# Shaping a minibinder against an MmcQ/YjbR family protein

The target is an MmcQ/YjbR family DNA-binding protein from the Terrabacteria group.

Target sequence: MTNTDDVERIALSFPETVHEDTGFRVRQKGFCWYYAEKVPGQKGRTLHDDVLAIRVANEDEKQALIAADPTKFFTDDHYRGFPAILVRLPALDTVELAELIEDAWRIQAPKTLVKAFDLARTLS

Starting minibinder sequence: DDDDDDDDDGESTEQEREFFRNQYERLKELVEAEGLELDEEILEAIRAVVALRMRHYYIERGYSKEDIEEEVAELLAQ

Structure prediction before any mutation:
Amino acid sequence: MTNTDDVERIALSFPETVHEDTGFRVRQKGFCWYYAEKVPGQKGRTLHDDVLAIRVANEDEKQALIAADPTKFFTDDHYRGFPAILVRLPALDTVELAELIEDAWRIQAPKTLVKAFDLARTLS
Amino acid sequence: DDDDDDDDDGESTEQEREFFRNQYERLKELVEAEGLELDEEILEAIRAVVALRMRHYYIERGYSKEDIEEEVAELLAQ
Repeated sequence: MTNTDDVERIALSFPETVHEDTGFRVRQKGFCWYYAEKVPGQKGRTLHDDVLAIRVANEDEKQALIAADPTKFFTDDHYRGFPAILVRLPALDTVELAELIEDAWRIQAPKTLVKAFDLARTLS
Repeated sequence: DDDDDDDDDGESTEQEREFFRNQYERLKELVEAEGLELDEEILEAIRAVVALRMRHYYIERGYSKEDIEEEVAELLAQ
């Protein structure tokens, strides 16, 4: 079971990541953000801090995640064709969450930053 | 105030600075070993990674945010 404290700790563990508004960005590119639902008849959006949108590589990866576990992963019409997966935080453990967030950061971060990050892992 | 017990602070702080300077230098060596040139883009990335490690280290040891950012800024000025 994960929550907003877990998201913040994990996302900010990657270099050049900042928390802005309801999401996390690396060099101005968002890689995960809380789900803001458009409710018919309501002005604005309703924030769900128990659902995280996470950048994935492509639509095929999104569909594979949903097929593997629809209790954890879903999407909606707003995200049709957009490479992000909606994740129910209470259904995840911290290991799963960390893997998803790291993958999202790697997609959005400059490749030189990813290289430096990986090389730093070889230091003691 | 500022002269109280600064013997441990002075010696420990300088050893910590030297440790992170060494990580910065080692990362540059690793990049060169990969056959990459140390252009400004890569140097900026190396500085960002070391700064993150510094922040984590100092936060866990109870340094103030102001002191942490001063140490990070000093490293980045190199």

All structures and binding outcomes described here are computed predictions, not measurements.

## The target's Ser13 to Glu16 stretch and Lys115

Against the starting design, the E11V+V31M+L52H variant wins on predicted affinity by a wide margin. Binder His52 keeps leucine's contacts with target Phe14 and Pro15 and adds a hydrogen bond to the Ser13 backbone. In binder helix 1, Val31 only grazes target Leu119, whereas the longer Met31 lies against Lys115, Ala116 and Leu119. Either gain could contribute, while binder position 11 makes no lasting contact. This variant becomes the current lead.

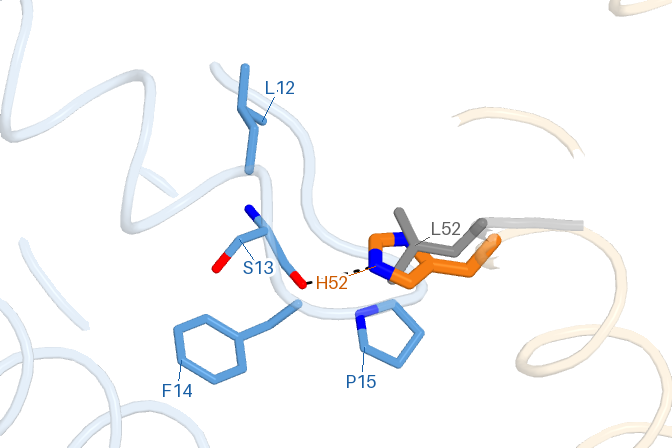
L52H beside target Ser13, Phe14 and Pro15, with the old side chain gray, the new one orange and target residues blue. Dashes in these pictures mark polar contacts in a single prediction; only those that persist from model to model count as bonds in the text.

The binder next receives Q23L+E41F+A48Q+H52V, and the predicted outcome is a steep decline in binding. Binder Val52 retains target Pro15 but loses Phe14 and the Ser13 hydrogen bond, a likely cost of its short, nonpolar side chain. Binder position 41 trades target Thr112 for Arg27 and Pro110, while positions 23 and 48 keep their partners.

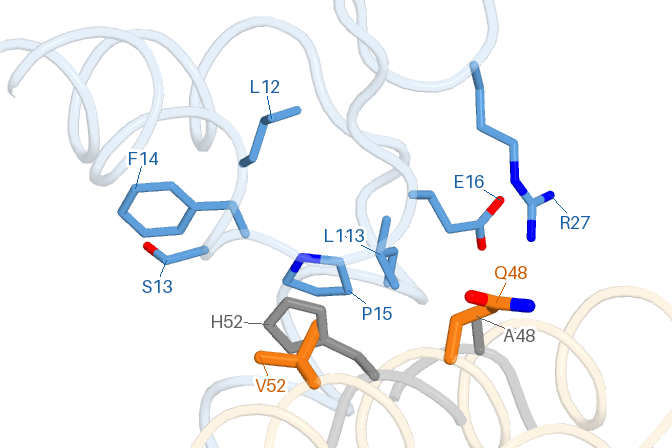
H52V and A48Q with target Ser13 to Glu16, Arg27 and Leu113.

The E34A+E41D variant should bind less tightly than the current lead. Binder Glu34 forms a salt bridge with target Lys115 and rests on Leu119; alanine has neither the charge nor the reach. Binder Asp41, shorter than glutamate, also nearly loses touch with target Thr112, so both truncations may count.

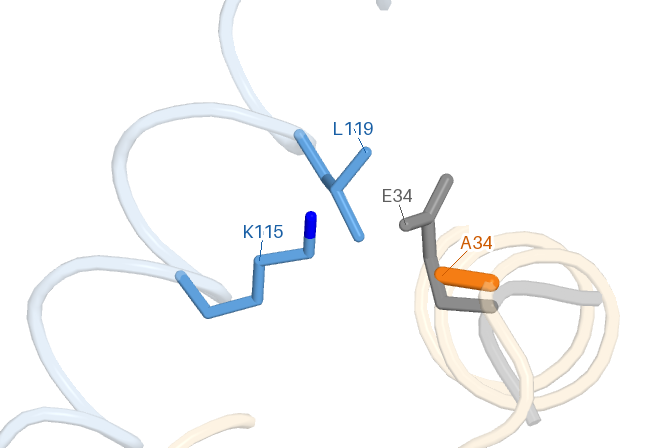
E34A with target Lys115 and Leu119.

Against the current lead, S12A+M31V+H52N+I59K loses on predicted affinity. Binder Asn52 preserves the hydrogen bond to target Ser13 but gives up packing against Ser13 and Phe14, and binder Val31 again only skims target Leu119. Binder positions 12 and 59 stay off the interface. Keeping the hydrogen bond apparently does not make up for the thinner packing.

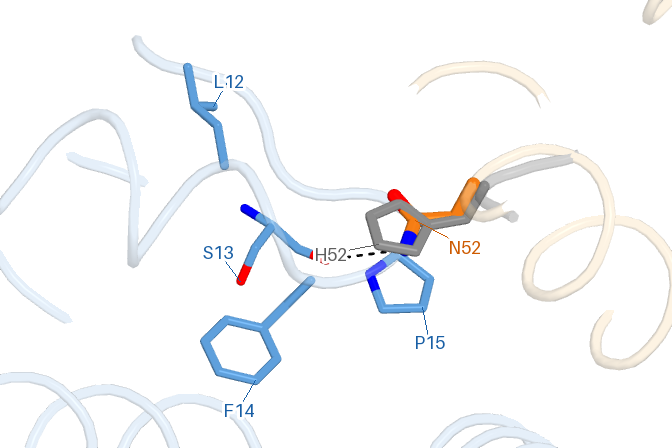
H52N with target Ser13, Phe14 and Pro15.

## The binding face of helices 1 and 2

With Q23Y+R26W+A45F, modelled binding declines sharply. In the current lead, binder Gln23 and Arg26 touch target Leu123, and the small binder Ala45 sits against target Thr112. Aromatic rings may crowd these sites, but the variant cannot be placed reliably on the target, so the cause stays uncertain.

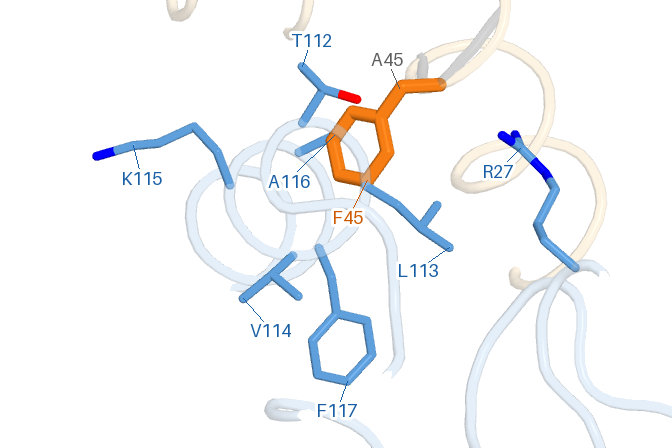
A45F, with the variant laid onto the earlier design's pose, near target Arg27, Thr112 and Leu113.

The Q23L+E41S+H52A+M54L variant should bind far less tightly than the current lead. Binder Ala52 reaches only target Pro15, giving up Ser13 and Phe14 just as valine does, which points to position 52 as a shared cause. Binder Ser41 also loosens its contact with target Thr112. Binder Leu23 still meets target Leu123, and position 54 stays out of contact.

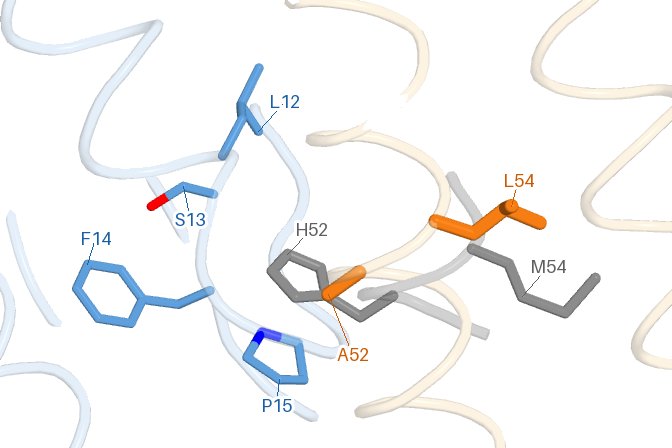
H52A and M54L with target Leu12 to Pro15.

Compared with the current lead, L30E+L36F+A48F loses heavily on predicted affinity. No dependable complex emerges, leaving only the old contacts as clues. Binder Leu30 lies on target Leu119 and Leu123, a greasy surface that should suit a carboxylate poorly. The new phenylalanines may also be too bulky beside target Lys115 and Glu16.

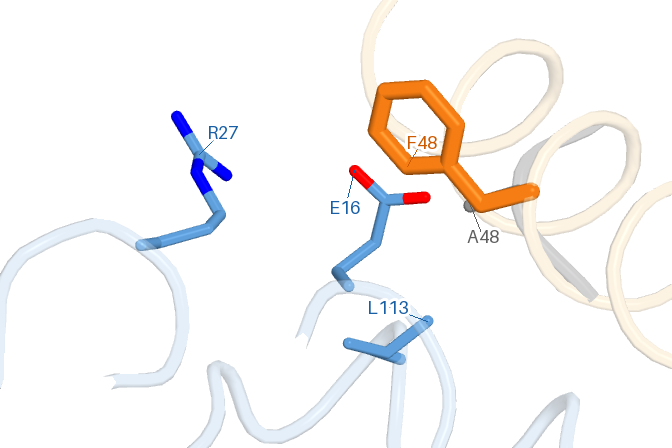
A48F with target Glu16, Arg27 and Leu113.

Introducing L27I+H52F brings a decline in predicted binding. Binder Phe52 covers target Ser13, Phe14 and Pro15 as histidine does, but its ring has no nitrogen to hydrogen bond with the backbone. That suggests the polar contact matters. Binder Ile27 keeps target Leu119 and Ala120, although nearby binder Leu30 and Glu34 shed some packing, which may add to the loss.

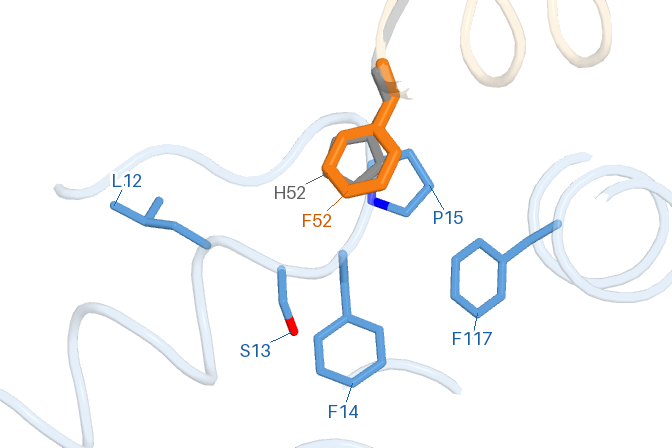
H52F with target Ser13, Phe14, Pro15 and Phe117.

## Around target Arg27, Thr112 and Lys115

The L36Y+A45E variant should bind more tightly than the current lead. Where binder Ala45 simply touches target Thr112, Glu45 hydrogen bonds to it, contacts Leu113 and forms a salt bridge with Arg27. Glutamate plausibly suits this mixed site because its carbon stem can pack while its tip meets polar partners. Binder Tyr36 also engages target Lys115 more fully than leucine, though binder Glu41 leaves target Thr112. Both substitutions are carried forward.

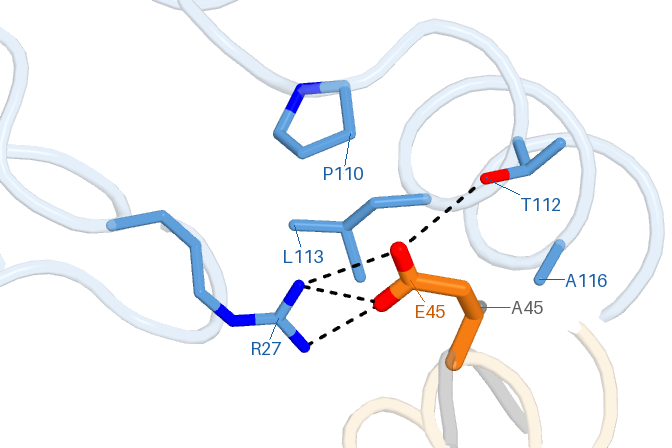
A45E with target Arg27, Thr112 and Leu113.

Against this new lead, E34D+E45F+R53F loses on computed affinity. Binder Phe45 spreads over target Arg27, Pro110, Thr112 and Leu113 but forfeits the salt bridge and hydrogen bond. Binder Phe53 likewise gains target Phe117 at the price of arginine's hydrogen bond to the Ala120 backbone. Binder Asp34 still pairs with target Lys115 but misses Leu119. Broader nonpolar contact seems a poor exchange for these polar bonds.

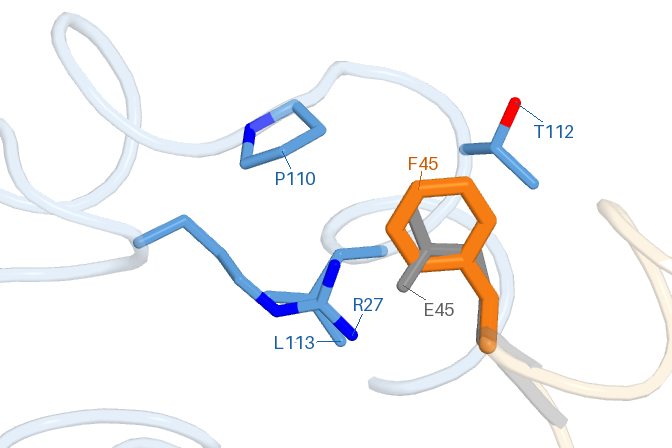
E45F with target Arg27, Pro110, Thr112 and Leu113.

The next change is Y36L+H56Q, and predicted binding declines. Binder Leu36 hardly reaches target Lys115, against which tyrosine rests. Binder position 56 goes from brushing target Leu12 and Ser13 to brushing Leu12 alone. The weakened lysine contact is the more visible loss, but the two effects cannot be separated.

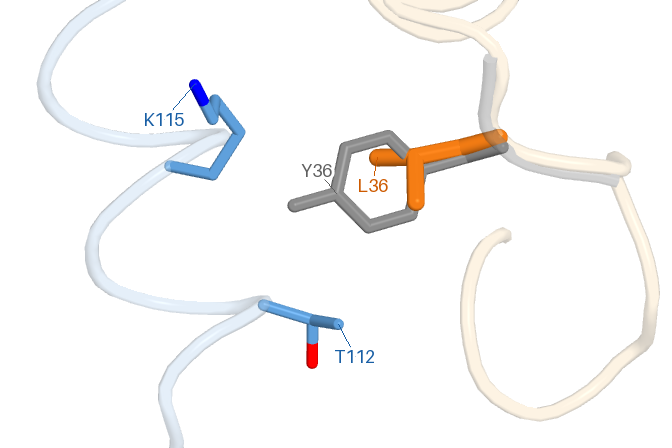
Y36L with target Thr112 and Lys115.

The L30F+E34Q+E45I variant should bind much less tightly than the current lead. Binder Gln34 and Ile45 are uncharged, so the salt bridges to target Lys115 and Arg27 disappear, along with the Thr112 hydrogen bond. Binder Met31 also slips off target Lys115. Since binder Phe30 and Ile45 keep their predecessors' packing partners, the missing polar interactions are the likelier cause.

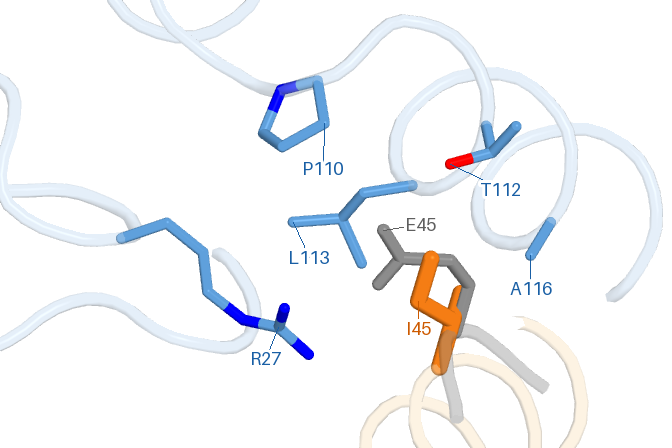
E45I with target Arg27, Thr112 and Leu113.

## The target's C-terminal helix and the interface surroundings

Against the current lead, E29R+E70R wins on predicted affinity. Neither binder position holds a persistent contact with the target, before or after, so contacts do not explain the gain. Making this very acidic binder less negative might ease long-range repulsion from a mildly acidic target. The variant becomes the current lead.

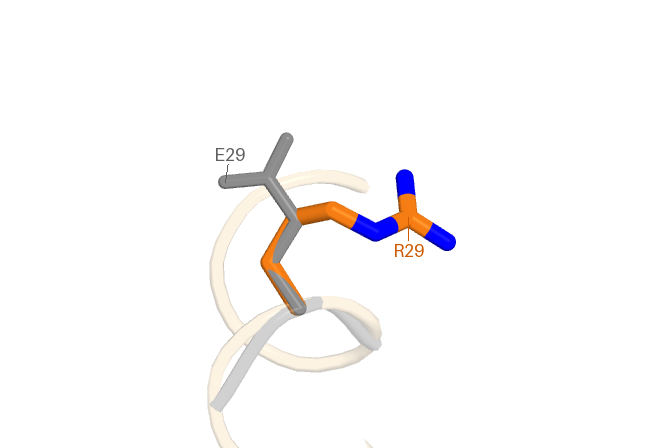
E29R, with no target residue close enough to be drawn.

When the binder takes L27E+L30K, the computed outcome is a large decline in binding. The original leucines together cover target Leu119, Ala120 and Leu123, and with charges in their place the model finds no trustworthy binding arrangement. Burying charged groups on a nonpolar patch strips them of water without supplying a partner, a plausible reason for the loss.

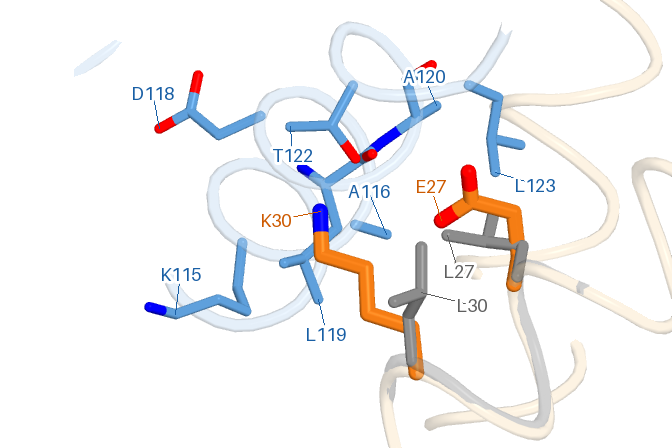
L27E and L30K, with the variant laid onto the earlier design's pose, near target Leu119, Ala120 and Leu123.

The L27M+E34W+E45W+R53Y variant should bind far more weakly than the current lead. Large aromatics replace the binder side chains that bond to target Lys115, Arg27, Thr112 and the Ala120 backbone, while methionine replaces a leucine on target Leu119. Lost bonds and added bulk could both matter, but the variant's placement is too uncertain to reveal new contacts.

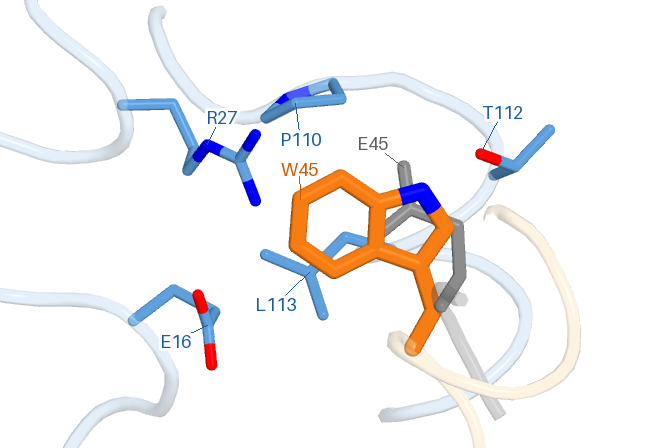
E45W with target Glu16, Arg27, Thr112 and Leu113.

Set against the current lead, R26E+V50I ties on predicted affinity. Binder position 26 touches target Leu123 with either charge, suggesting that the contact relies on the side chain's carbon stem. Binder Ile50 just brushes that same leucine, while binder Leu30 loses it. Neither substitution is kept.

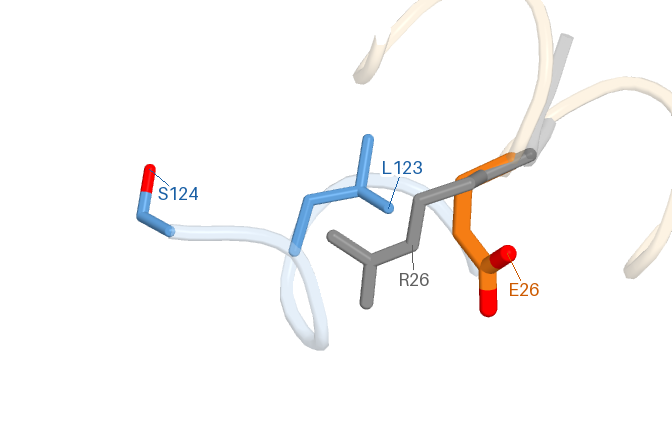
R26E with target Leu123 and Ser124.

Changing the binder by E34Y+V49Y+H52S produces a sharp decline in predicted binding. The binder docks differently: its position 49 leaves target Ala116 and Phe117 for Lys115 and a hydrogen bond to the Lys111 backbone. Binder Tyr34, lacking the salt bridge, moves to target Ala116 and Ala120, and binder Ser52 has no stable partner. Tyrosine may be too large for valine's site, though the lost polar anchors could also drive the shift.

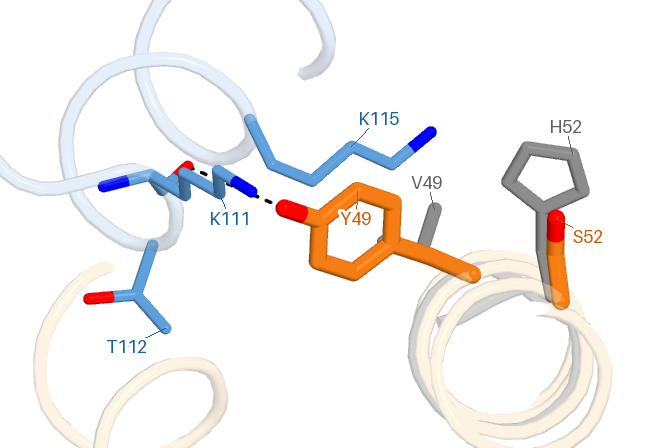
V49Y and H52S, with the old binder laid onto the new pose, near target Lys111, Thr112 and Lys115.

The F19M+H56M+Y63A+E66R variant should bind more tightly than the current lead. The contacts offer little explanation. Binder Met56 skims target Leu12 and Ser13 as histidine does, binder position 19 loses a faint touch on target Ser124, and binder positions 63 and 66 remain off the interface. All four substitutions are carried forward.

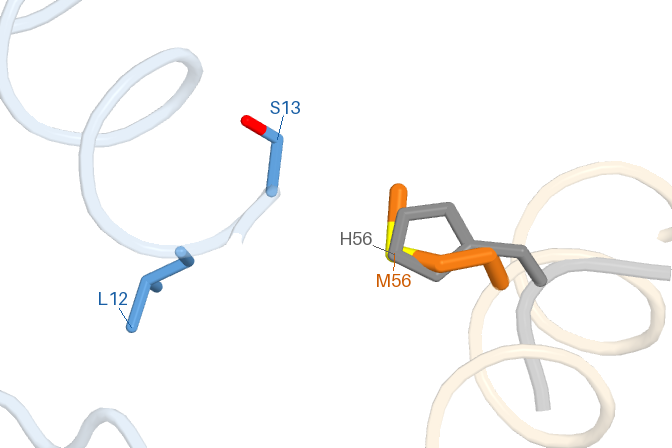
H56M with target Leu12 and Ser13.

Against that lead, L27I+M31A+Y36L+R66E ties on modelled affinity. Binder Ala31 gives up most of methionine's packing, but binder Ile27 adds target Leu123 as binder Leu30 releases it. Here binder Leu36 maintains contact with target Lys115, and the hydrogen bond to target Thr112 passes from binder Glu45 to Glu41. Binder Met31, Tyr36 and the noncontacting Arg66 thus appear replaceable in this combination, perhaps because other contacts compensate. The current lead stays.

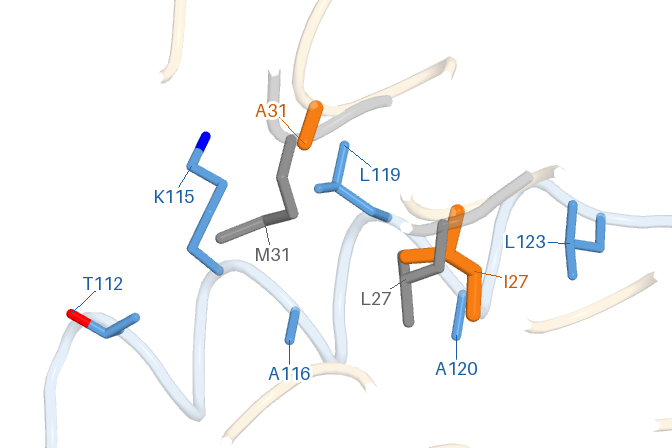
L27I and M31A with target Lys115, Ala116, Leu119, Ala120 and Leu123.

## The interface as a whole

The best design overall carries E11V+F19M+E29R+V31M+L36Y+A45E+L52H+H56M+Y63A+E66R+E70R. It is predicted to bind far more tightly than the starting design, through a confidently modelled interface.

Final sequence: DDDDDDDDDGVSTEQEREMFRNQYERLKRLMEAEGYELDEEILEEIRAVVAHRMRMYYIERGASKRDIEREVAELLAQ

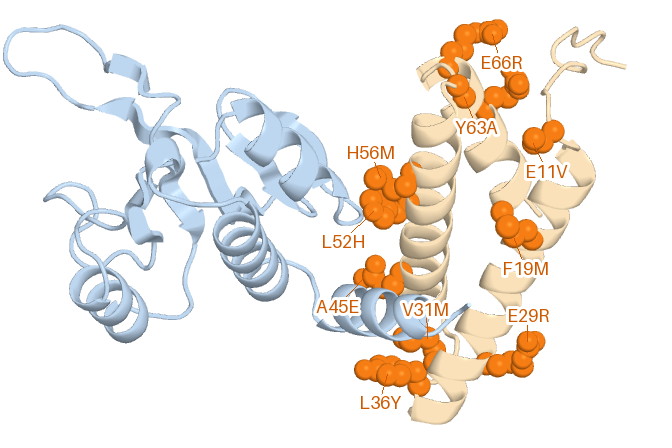
The whole final complex, with the target pale blue, the binder pale orange and side chains that differ from the start as orange spheres.

The predictions favor a binder that covers the target's C-terminal helix with nonpolar side chains. Binder Leu27 and Leu30 take target Leu119, Ala120 and Leu123, and the compact binder Val49 fits against target Ala116 and Phe117. Isoleucine appears tolerable at position 27. Binder Met31 and Tyr36 add packing around target Lys115 but seem less essential.

Around this core, the predictions favor specific polar partners. Binder position 52 does best with histidine, the only residue tried that both hydrogen bonds to the target Ser13 backbone and covers Phe14 and Pro15. Glutamates at binder positions 34 and 45 pair with target Lys115 and Arg27, respectively, and binder Arg53 bonds to the target Ala120 backbone. A less acidic surface away from the interface may help, though not every charge reversal shifts the outcome.

The predictions disfavor charges at binder positions 27 and 30, small residues at 52, neutral replacements for the bridging glutamates, and bulky aromatics at 45, 48, 49 or 53. Because every variant combines substitutions, these preferences are inferences, firmest where the same pattern recurs.